Mutating an antibody Fv against a helix-turn-helix protein

The target is a helix-turn-helix domain-containing protein from Alphaproteobacteria, possibly a single domain of it: MTIREIFARNLRRLRHSRRLSQEKLAHLAGIDRTYVSSLERSVYSPTIDMVATLATILEVSPEDLLRADLAVAAPGETTREELFPS

The starting Fv: VH: EVQLVESGGGLVQPGGSLRLSCAASEFTLSSYFMSWVRQAPGKGLEWVSVIVNTGFAHYADSVKGRFTISRDSSKNTLYLQMNSLRAEDTAVYYCARVAYGIYFDYWGQGTLVTVSS VL: DIQMTQPPSPLFASVGDRVTITCRASQSIDNRLAWYQQKPGKAPKLLIYKASTLQSGVPSRFSGSGSETEFTLTISSLQPDDFATYYCQQYQGLLTTFGQGTKVEIK

The predicted pose of the binder on its target:
């Protein structure tokens, strides 16, 4: 998997685990929903600052968004799972 | 060590305006979400505003339309412009750095705003 | 808006006591809860985030537990330095809110 594909997967998984729609995540970050969709489809490479913005909202470190081994709860369920070591 | 120093508080009449400043040291302010949190005398904490590192801002309903959060990257300084001030805006105003999640890992010592005739 | 409720203040305790402070959310906030300590005339200090993760430099006698709507801050053996007001904060939504605070006072 490419780093862009890893980021897109982690973004989608973390967004689902926090029960955020693409629209809600975009609003929180101050960006367009279509840009969130494009990031999750690996169409665009985010800036380093955008990675940090999304990490802050998703309550992870920026490096966690780029990890291939990210453990995330199953999508589509209410989840409270602590996903990362501090 | 990370430090946040607020200034610009004082006594102002209802309907007046005031601009608060928060000087940051030991980190680049524009790389973080930054927030204002206030505390009325003898009361609890109330979130006021946050600026996202993209520059986009969010406000509590009680201040929306009256307060504007902003920053100046060249001065490493956060601002809160407060217009149409009311007695219920009387509080100590804290500048706070946002961690990963909208919680606050570093706080300034606060600046007192008193809105009174 | 998500309301955060803490028990009535003050809570009286003695040095050495195990102290438990509760916080309830009006709806599920998963683990998006922080705890702060504030002493008179001072800014708040972050103790706990993600409901149970201890902030760096905070003594290990502090711990947090709970999820969804019910949360607890525990001080395992109260020290003289721990007499303060404790606030919980939810950050599930953009419109973060605080509890009204629980003051721990000497018995």
């Amino acid at each position: 998997m490419t780093i862009r594909e890893i980021f897109a997967r982690n973004l989608r998984r973390l967004r689902h685990s926090r029960r955020l729609s693409q629209e809600k995540l975009a609003h929180l970050a101050g960006i367009d929903r279509t840009y969130v969709s494009s990031l999750e489809r690996s169409v665009y490479s985010p800036t380093i600052d955008m990675v940090a913005t999304l990490a802050t909202i998703l309550e992870v470190s920026p490096e966690d968004l780029l990890r291939a081994d990210l453990a995330v709860a199953a999508p589509g369920e209410t989840t409270r799972e602590e996903l990362f070591p501090s | 060590e990370v430090q946040l120093v607020e200034s610009g508080g004082g006594l102002v009449q209802p309907g007046g305006s005031l601009r608060l400043s928060c000087a940051a040291s030991e980190f680049t302010l524009s790389s973080y979400f930054m927030s204002w949190v206030r505390q009325a005398p003898g009361k609890g904490l109330e979130w006021v505003s946050v600026i996202v590192n993209t520059g986009f801002a969010h406000y509590a309903d009680s201040v929306k339309g009256r307060f504007t959060i902003s920053r100046d990257s060249s001065k490493n300084t956060l601002y809160l412009q407060m217009n149409s001030l009311r007695a219920e805006d009387t509080a100590v105003y804290y500048c706070a750095r946002v961690a990963y999640g909208i919680y606050f890992d570093y706080w300034g010592q606060g600046t007192l705003v008193t809105v009174s005739s | 808006d998500i309301q955060m409720t803490q028990p009535p203040s003050p809570l009286f305790a003695s040095v050495g006591d195990r102290v438990t402070i509760t916080c309830r959310a009006s709806q599920s906030i998963d683990n998006r809860l922080a705890w702060y300590q504030q002493k008179p005339g001072k800014a708040p200090k972050l103790l706990i985030y993600k409901a149970s993760t201890l902030q760096s430099g905070v003594p290990s006698r502090f711990s947090g537990s709970g999820s969804e709507t019910e949360f607890t801050l525990t001080i395992s053996s109260l020290q003289p330095d721990d007499f303060a007001t404790y606030y919980c904060q939810q950050y599930q939504g953009l419109l973060t809110t605080f509890g009204q605070g629980t003051k721990v006072e000497i018995k």

Numbering runs sequentially along each chain; binder residues are marked VH or VL, and unmarked residues belong to the target. The site takes in Arg18, the stretch from His27 to Gly30, the helix bearing Thr53, Thr56 and Ile57, and the loop from Glu59 onward. All structures and outcomes here are a prediction model's reading of the interface, and none is measured.

Round 1 tries VH Tyr103→Ser / VL Asp30→Lys, where neither original residue has a steady target contact. The predicted loss is large. The variant cannot be placed reliably, and direct contacts do not explain why.

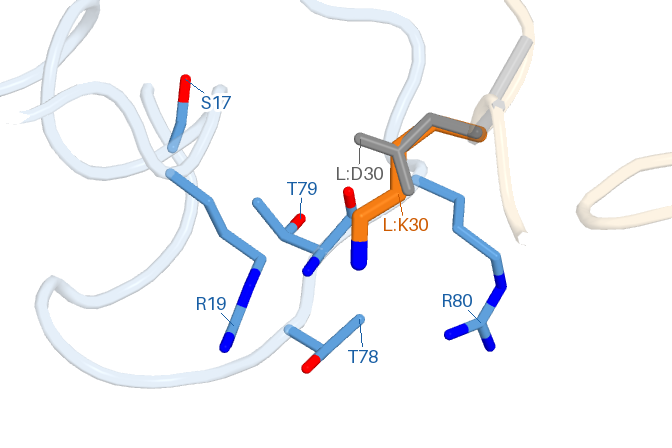
VL Asp30→Lys, laid onto the earlier pose near Ser17 and Arg19, with the old side chain gray, the new one orange and target residues blue. Only one of the repeated predictions is pictured each time, with dashes for its possible hydrogen bonds; the text goes by what most predictions agree on, which may be fewer bonds.

Round 2 is VH Phe56→Leu / VL Arg32→Gln. The phenylalanine rests on Gly30, while the arginine forms a salt bridge with Glu59 and lies against the like-charged Arg18. The pair is predicted to weaken binding greatly. No dependable pose emerges; losing the ring, the salt bridge or both could be responsible.

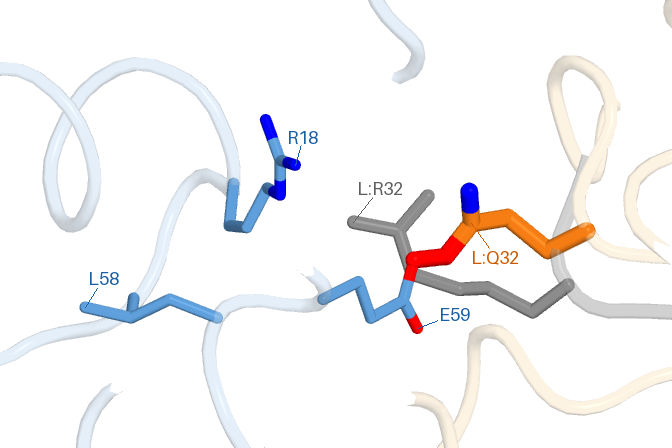
VL Arg32→Gln with Arg18, Leu58 and Glu59.

In round 3, VH Val52→Leu / VH Gly101→Val alters a contact with Ala29 and a glycine whose backbone hydrogen-bonds to that of Thr56. This comes out far behind in the prediction, with its placement uncertain. So close a backbone approach may leave little room for a side chain.

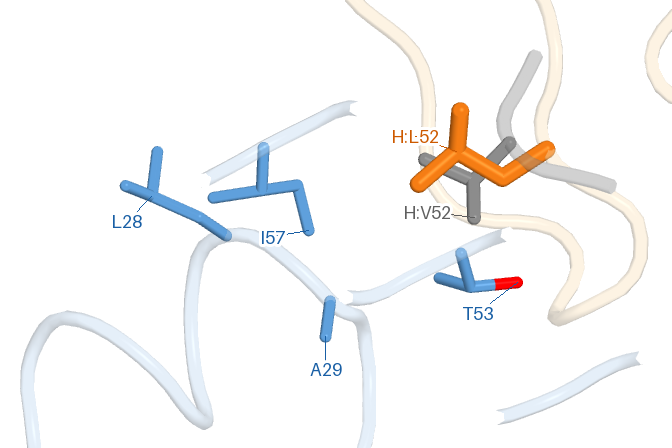
VH Val52→Leu among Leu28, Ala29, Thr53 and Ile57.

Round 4, VH Gly101→Leu / VL Asp30→Tyr, changes the same glycine and the aspartate that lacks a steady partner. It is a poorer predicted binder. The pose is unresolved, and either added bulk could be the cause.

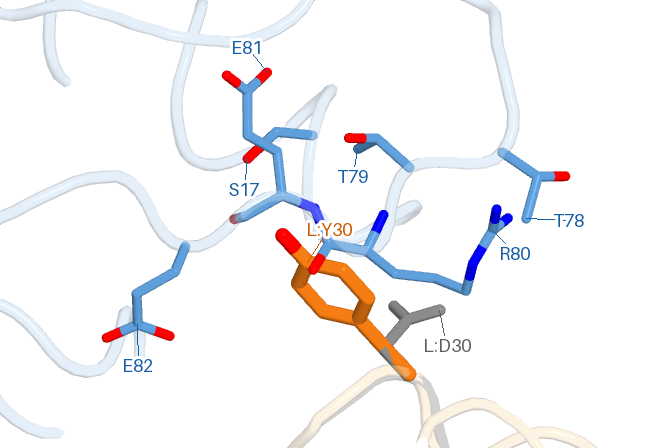
VL Asp30→Tyr, laid onto the earlier pose near Ser17 and Thr78 to Glu82.

Round 5 brings VH Asn53→Ser / VH Tyr103→Val. The asparagine touches and hydrogen-bonds to Thr53; the tyrosine has no regular contact. The predicted effect is negative, with no trustworthy pose. Serine may be too short, or the tyrosine may support its own loop, CDR-H3.

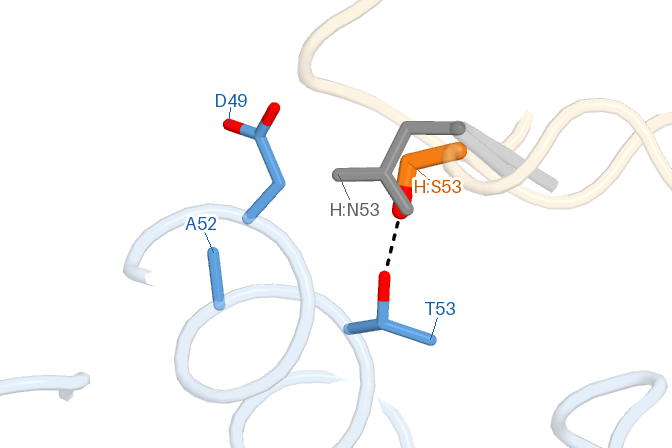
VH Asn53→Ser with Asp49, Ala52 and Thr53.

Round 6 pairs VH Phe56→Tyr / VL Thr53→Ile, the ring on Gly30 and a threonine with no steady contact. Predicted binding is about unchanged, so the starting design remains the baseline. The tyrosine still covers Gly30, as a similar flat ring might, and the isoleucine finds no partner.

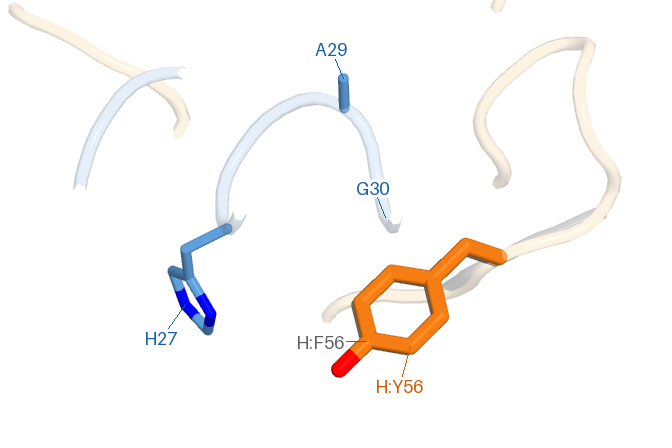
VH Phe56→Tyr beside His27, Ala29 and Gly30.

Round 7 is VH Asn53→Gln / VL Asn31→Ser. The first bonds to Thr53, and the second makes no lasting contact. The predicted gain is large, and this becomes the baseline. VH Gln53 lies on Ala52 and hydrogen-bonds to Thr53 and Thr56. VH Val52 now meets Thr53, and VH Thr54 trades its bond to the Ala29 backbone for packing on Asp49 and Met50. The longer amide probably fits this helix better, although VL Ser31, still without contacts, may contribute indirectly.

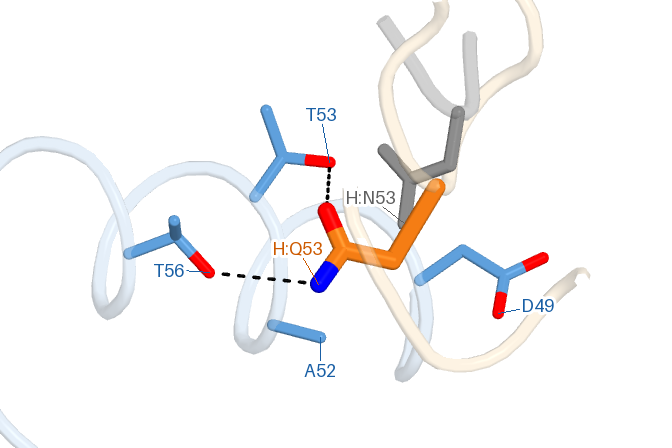
VH Asn53→Gln with Asp49, Ala52, Thr53 and Thr56.

Round 8, VH Phe56→Asn / VH Ile102→Gly, replaces the ring on Gly30 and a residue that only grazes Thr56. The variant is a much poorer predicted binder. Its position is unclear; a small polar group may cover Gly30 badly, and glycine may loosen CDR-H3.

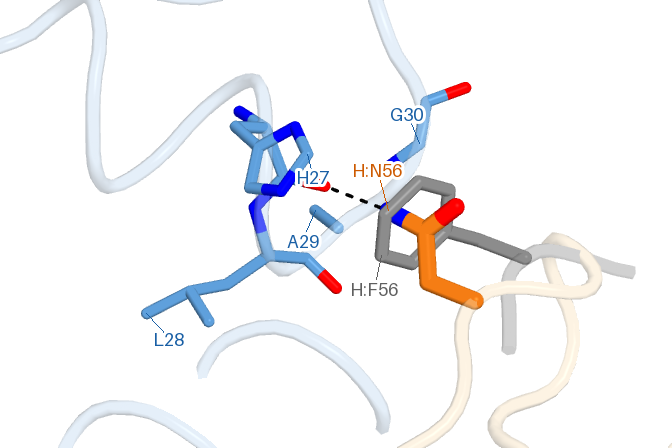
VH Phe56→Asn near His27 to Gly30.

In round 9, VH Phe33→Arg / VH Phe56→Asn, the affected rings sit on Thr53, Thr56 and Ile57 and on Gly30, respectively. A large predicted loss follows, without a settled pose. A charged side chain plausibly suits the methyl-rich helix surface poorly, but its effect is not isolated.

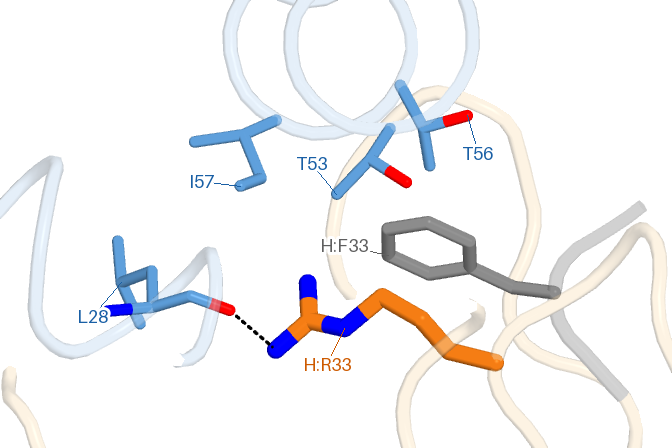
VH Phe33→Arg facing Leu28, Thr53, Thr56 and Ile57.

Round 10 combines VH Gln53→Asn / VH Phe56→Asn, changing the contacts with Ala52, Thr53 and Thr56 along with the cover on Gly30. The predicted effect is strongly negative, and no reliable complex results. VH Asn56 is common to three large losses, which makes it a likely liability.

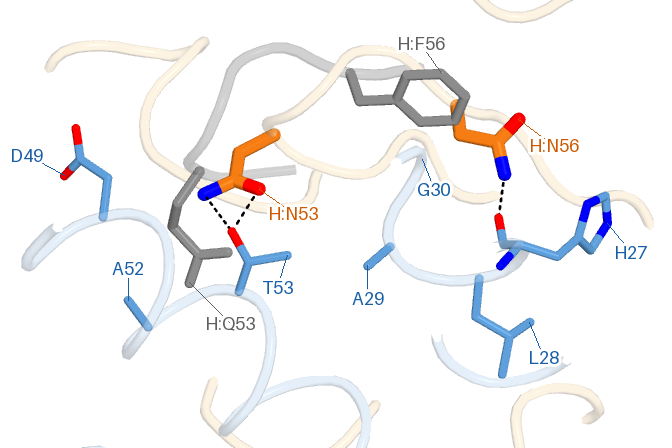
VH Gln53→Asn / VH Phe56→Asn with His27 to Gly30, Asp49, Ala52 and Thr53.

Round 11 tests VH Phe56→Gln / VH Gly101→Tyr. The ring lies on Gly30, and in this baseline the glycine only brushes Thr56 and Glu59. The pair is predicted to weaken binding. VH Gln56 keeps the Gly30 contact and VH Tyr101 meets Glu59 and Val60, but the pose shifts. VH His58 and VH Lys64 reach Pro85 and Ser86, while VH Val52 leaves Thr53 and VH Gln53 leaves Ala52. The new contacts apparently fail to repay the disturbed grip on the helix.

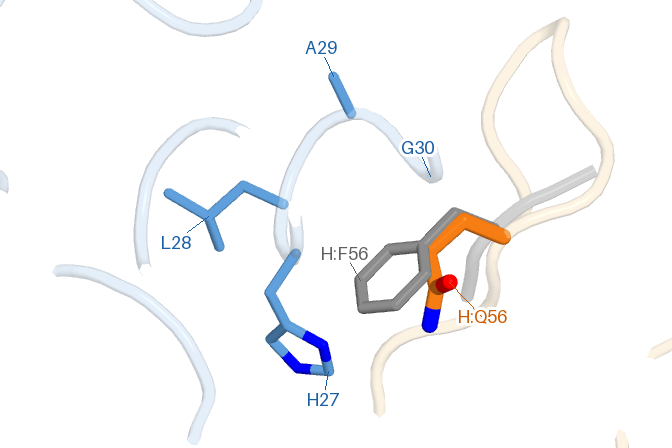
VH Phe56→Gln near His27 to Gly30, with the old binder laid onto the new pose.

Round 12 is VH Phe56→Tyr / VL Leu94→Ser, at the Gly30 ring and a leucine touching His27 and Leu28. It comes out ahead in the prediction and is the new baseline. VH Tyr56 stays on Gly30, VL Ser94 keeps only His27, and VL Asp30 now packs against Arg19. Since the tyrosine made little difference in round 6, the smaller serine may be letting VL settle closer, though the backgrounds differ.

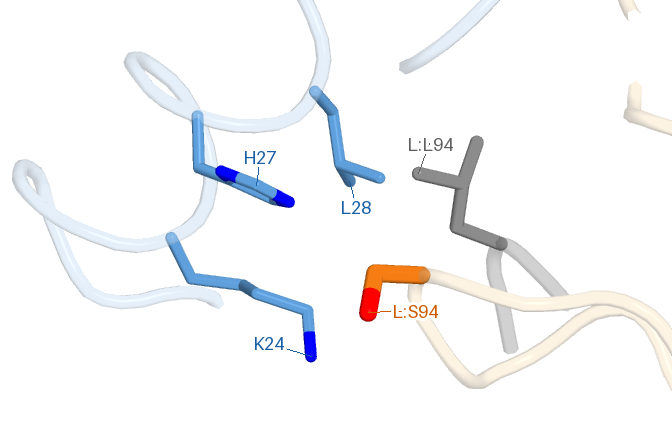
VL Leu94→Ser with Lys24, His27 and Leu28.

Round 13 makes VH Val52→Leu / VH Tyr100→Ala. The valine touches Thr53, and the tyrosine spreads over Thr56 and Glu59 to Pro62. This is predicted to strengthen binding, and both mutations enter the baseline. VH Leu52 spans Ala29 and Thr53, while VH Ala100 retains just Glu59. Leucine may fill the space between the helices better, and the tyrosine's broad contact seems dispensable. The result also casts suspicion on VH Val101 for the loss in round 3.

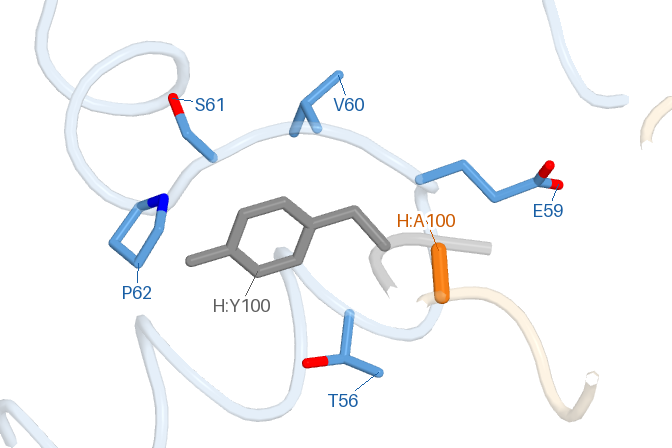
VH Tyr100→Ala beside Thr56 and Glu59 to Pro62.

Round 14, VH Tyr56→Phe / VH Gly101→Lys, changes the ring on Gly30 and the glycine, here backbone-bonded to Thr56. It falls far behind in the prediction. The ring holds its contact, but the lysine has no steady partner and the pose moves. VL Asp30 and VL Glu68 lose Arg19, and VL Lys50 loses Glu59, though VL Arg32 gains packing there. Lysine is the likelier cause, as the two rings behaved alike in round 6.

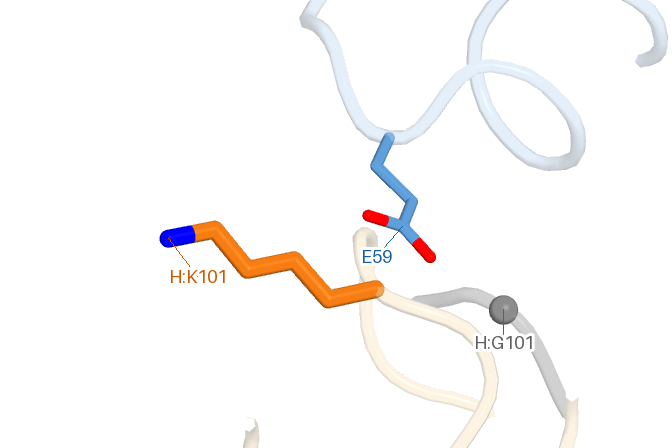
VH Gly101→Lys near Glu59, with the old binder laid onto the new pose.

Round 15 applies VH Gln53→Asn / VH Gly101→Ser. The glutamine touches Ala52 and bonds to Thr53 and Thr56; the glycine bonds to the Thr56 backbone. The predicted effect is negative. VH Ser101 preserves that bond and touches Glu59. VH Asn53 bonds to Thr53 and the Asp49 backbone but misses Thr56, while VH Leu52 loses Thr53 and VH Thr54 loses Asp49 and Met50. This roughly reverses round 7, suggesting that glutamine's reach matters.

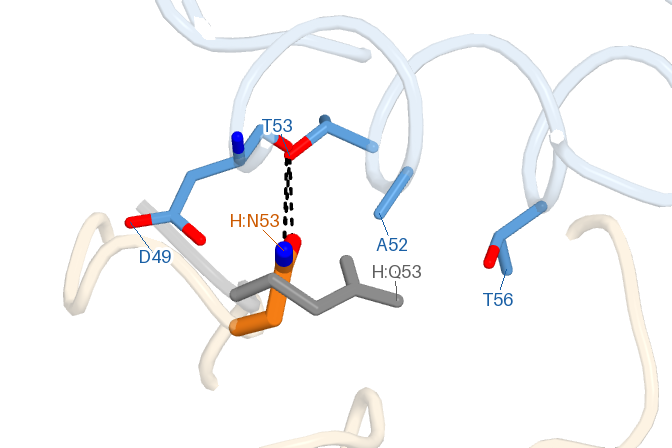
VH Gln53→Asn with Asp49, Ala52, Thr53 and Thr56.

In round 16, VH Leu52→Ile / VH Gly101→Ala alters the bridge between Ala29 and Thr53 and the backbone partner of Thr56. The result is a predicted loss. VH Ile52 reaches only Ala29, while VH Ala101 keeps the backbone bond and adds Glu59. The Glu59 salt bridge passes from VL Arg32 to VL Lys50, VL Gln92 bonds to Lys24, and VH His58 stops packing on Leu28. Either isoleucine's shape or the added methyl may unsettle the fit.

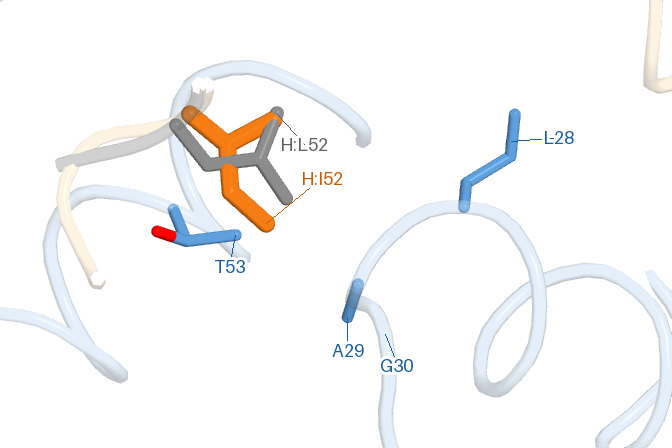
VH Leu52→Ile among Leu28, Ala29, Gly30 and Thr53.

Round 17 is VH Gly101→Lys / VL Ser94→Gly, at residues contacting the Thr56 backbone and His27. It is a poorer predicted binder. In a shifted pose, VH Lys101 lies against Glu59 without the backbone bond, VL Lys50 loses Glu59, VH Ile102 meets Thr56, and VL Gly94 only skims Leu28. Lysine may be displacing CDR-H3, with no salt bridge to compensate.

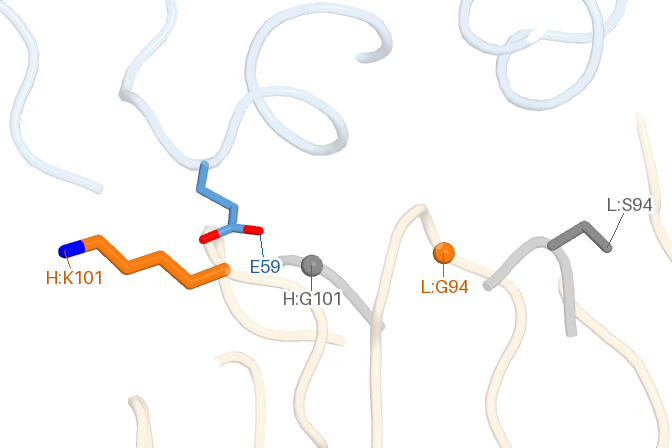
VH Gly101→Lys / VL Ser94→Gly with Glu59, the old binder laid onto the new pose.

The best design is that of round 13, a far better predicted binder than the start, with a confidently modelled interface. It carries VH Val52→Leu / VH Asn53→Gln / VH Phe56→Tyr / VH Tyr100→Ala / VL Asn31→Ser / VL Leu94→Ser.

Its sequence: VH: EVQLVESGGGLVQPGGSLRLSCAASEFTLSSYFMSWVRQAPGKGLEWVSVILQTGYAHYADSVKGRFTISRDSSKNTLYLQMNSLRAEDTAVYYCARVAAGIYFDYWGQGTLVTVSS VL: DIQMTQPPSPLFASVGDRVTITCRASQSIDSRLAWYQQKPGKAPKLLIYKASTLQSGVPSRFSGSGSETEFTLTISSLQPDDFATYYCQQYQGSLTTFGQGTKVEIK

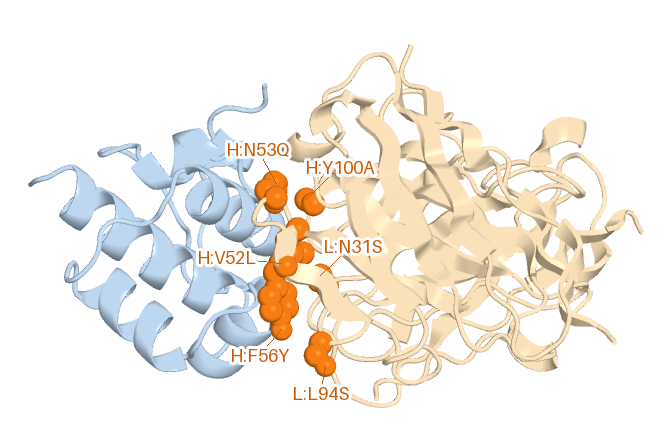
The whole final complex, with the target pale blue, the binder pale orange and side chains that differ from the start as orange spheres.

Mutations came in pairs, so preferences at single positions are inferences. The predictions favor a close grip on the Thr53 helix: VH Phe33 over Thr53, Thr56 and Ile57, VH Leu52 bridging to Ala29, a long amide at VH 53 bonding to both threonines, and VH Thr54 on Asp49 and Met50. They favor an aromatic ring at VH 56 over Gly30, beside VH His58 bonding to the His27 and Leu28 backbone. Small side chains, alanine and serine, do well at VH 100 and VL 94. The best model also pairs VL Arg32 with Glu59, and VL Asp30 and VL Glu68 with Arg19.

The predictions argue against losing the ring at VH 56, shortening VH Gln53, or replacing VH Gly101, where every substitution, even alanine, belongs to a predicted loss. On thinner evidence, they also discourage replacing VH Phe33, VH Tyr103, VL Asp30 or VL Arg32.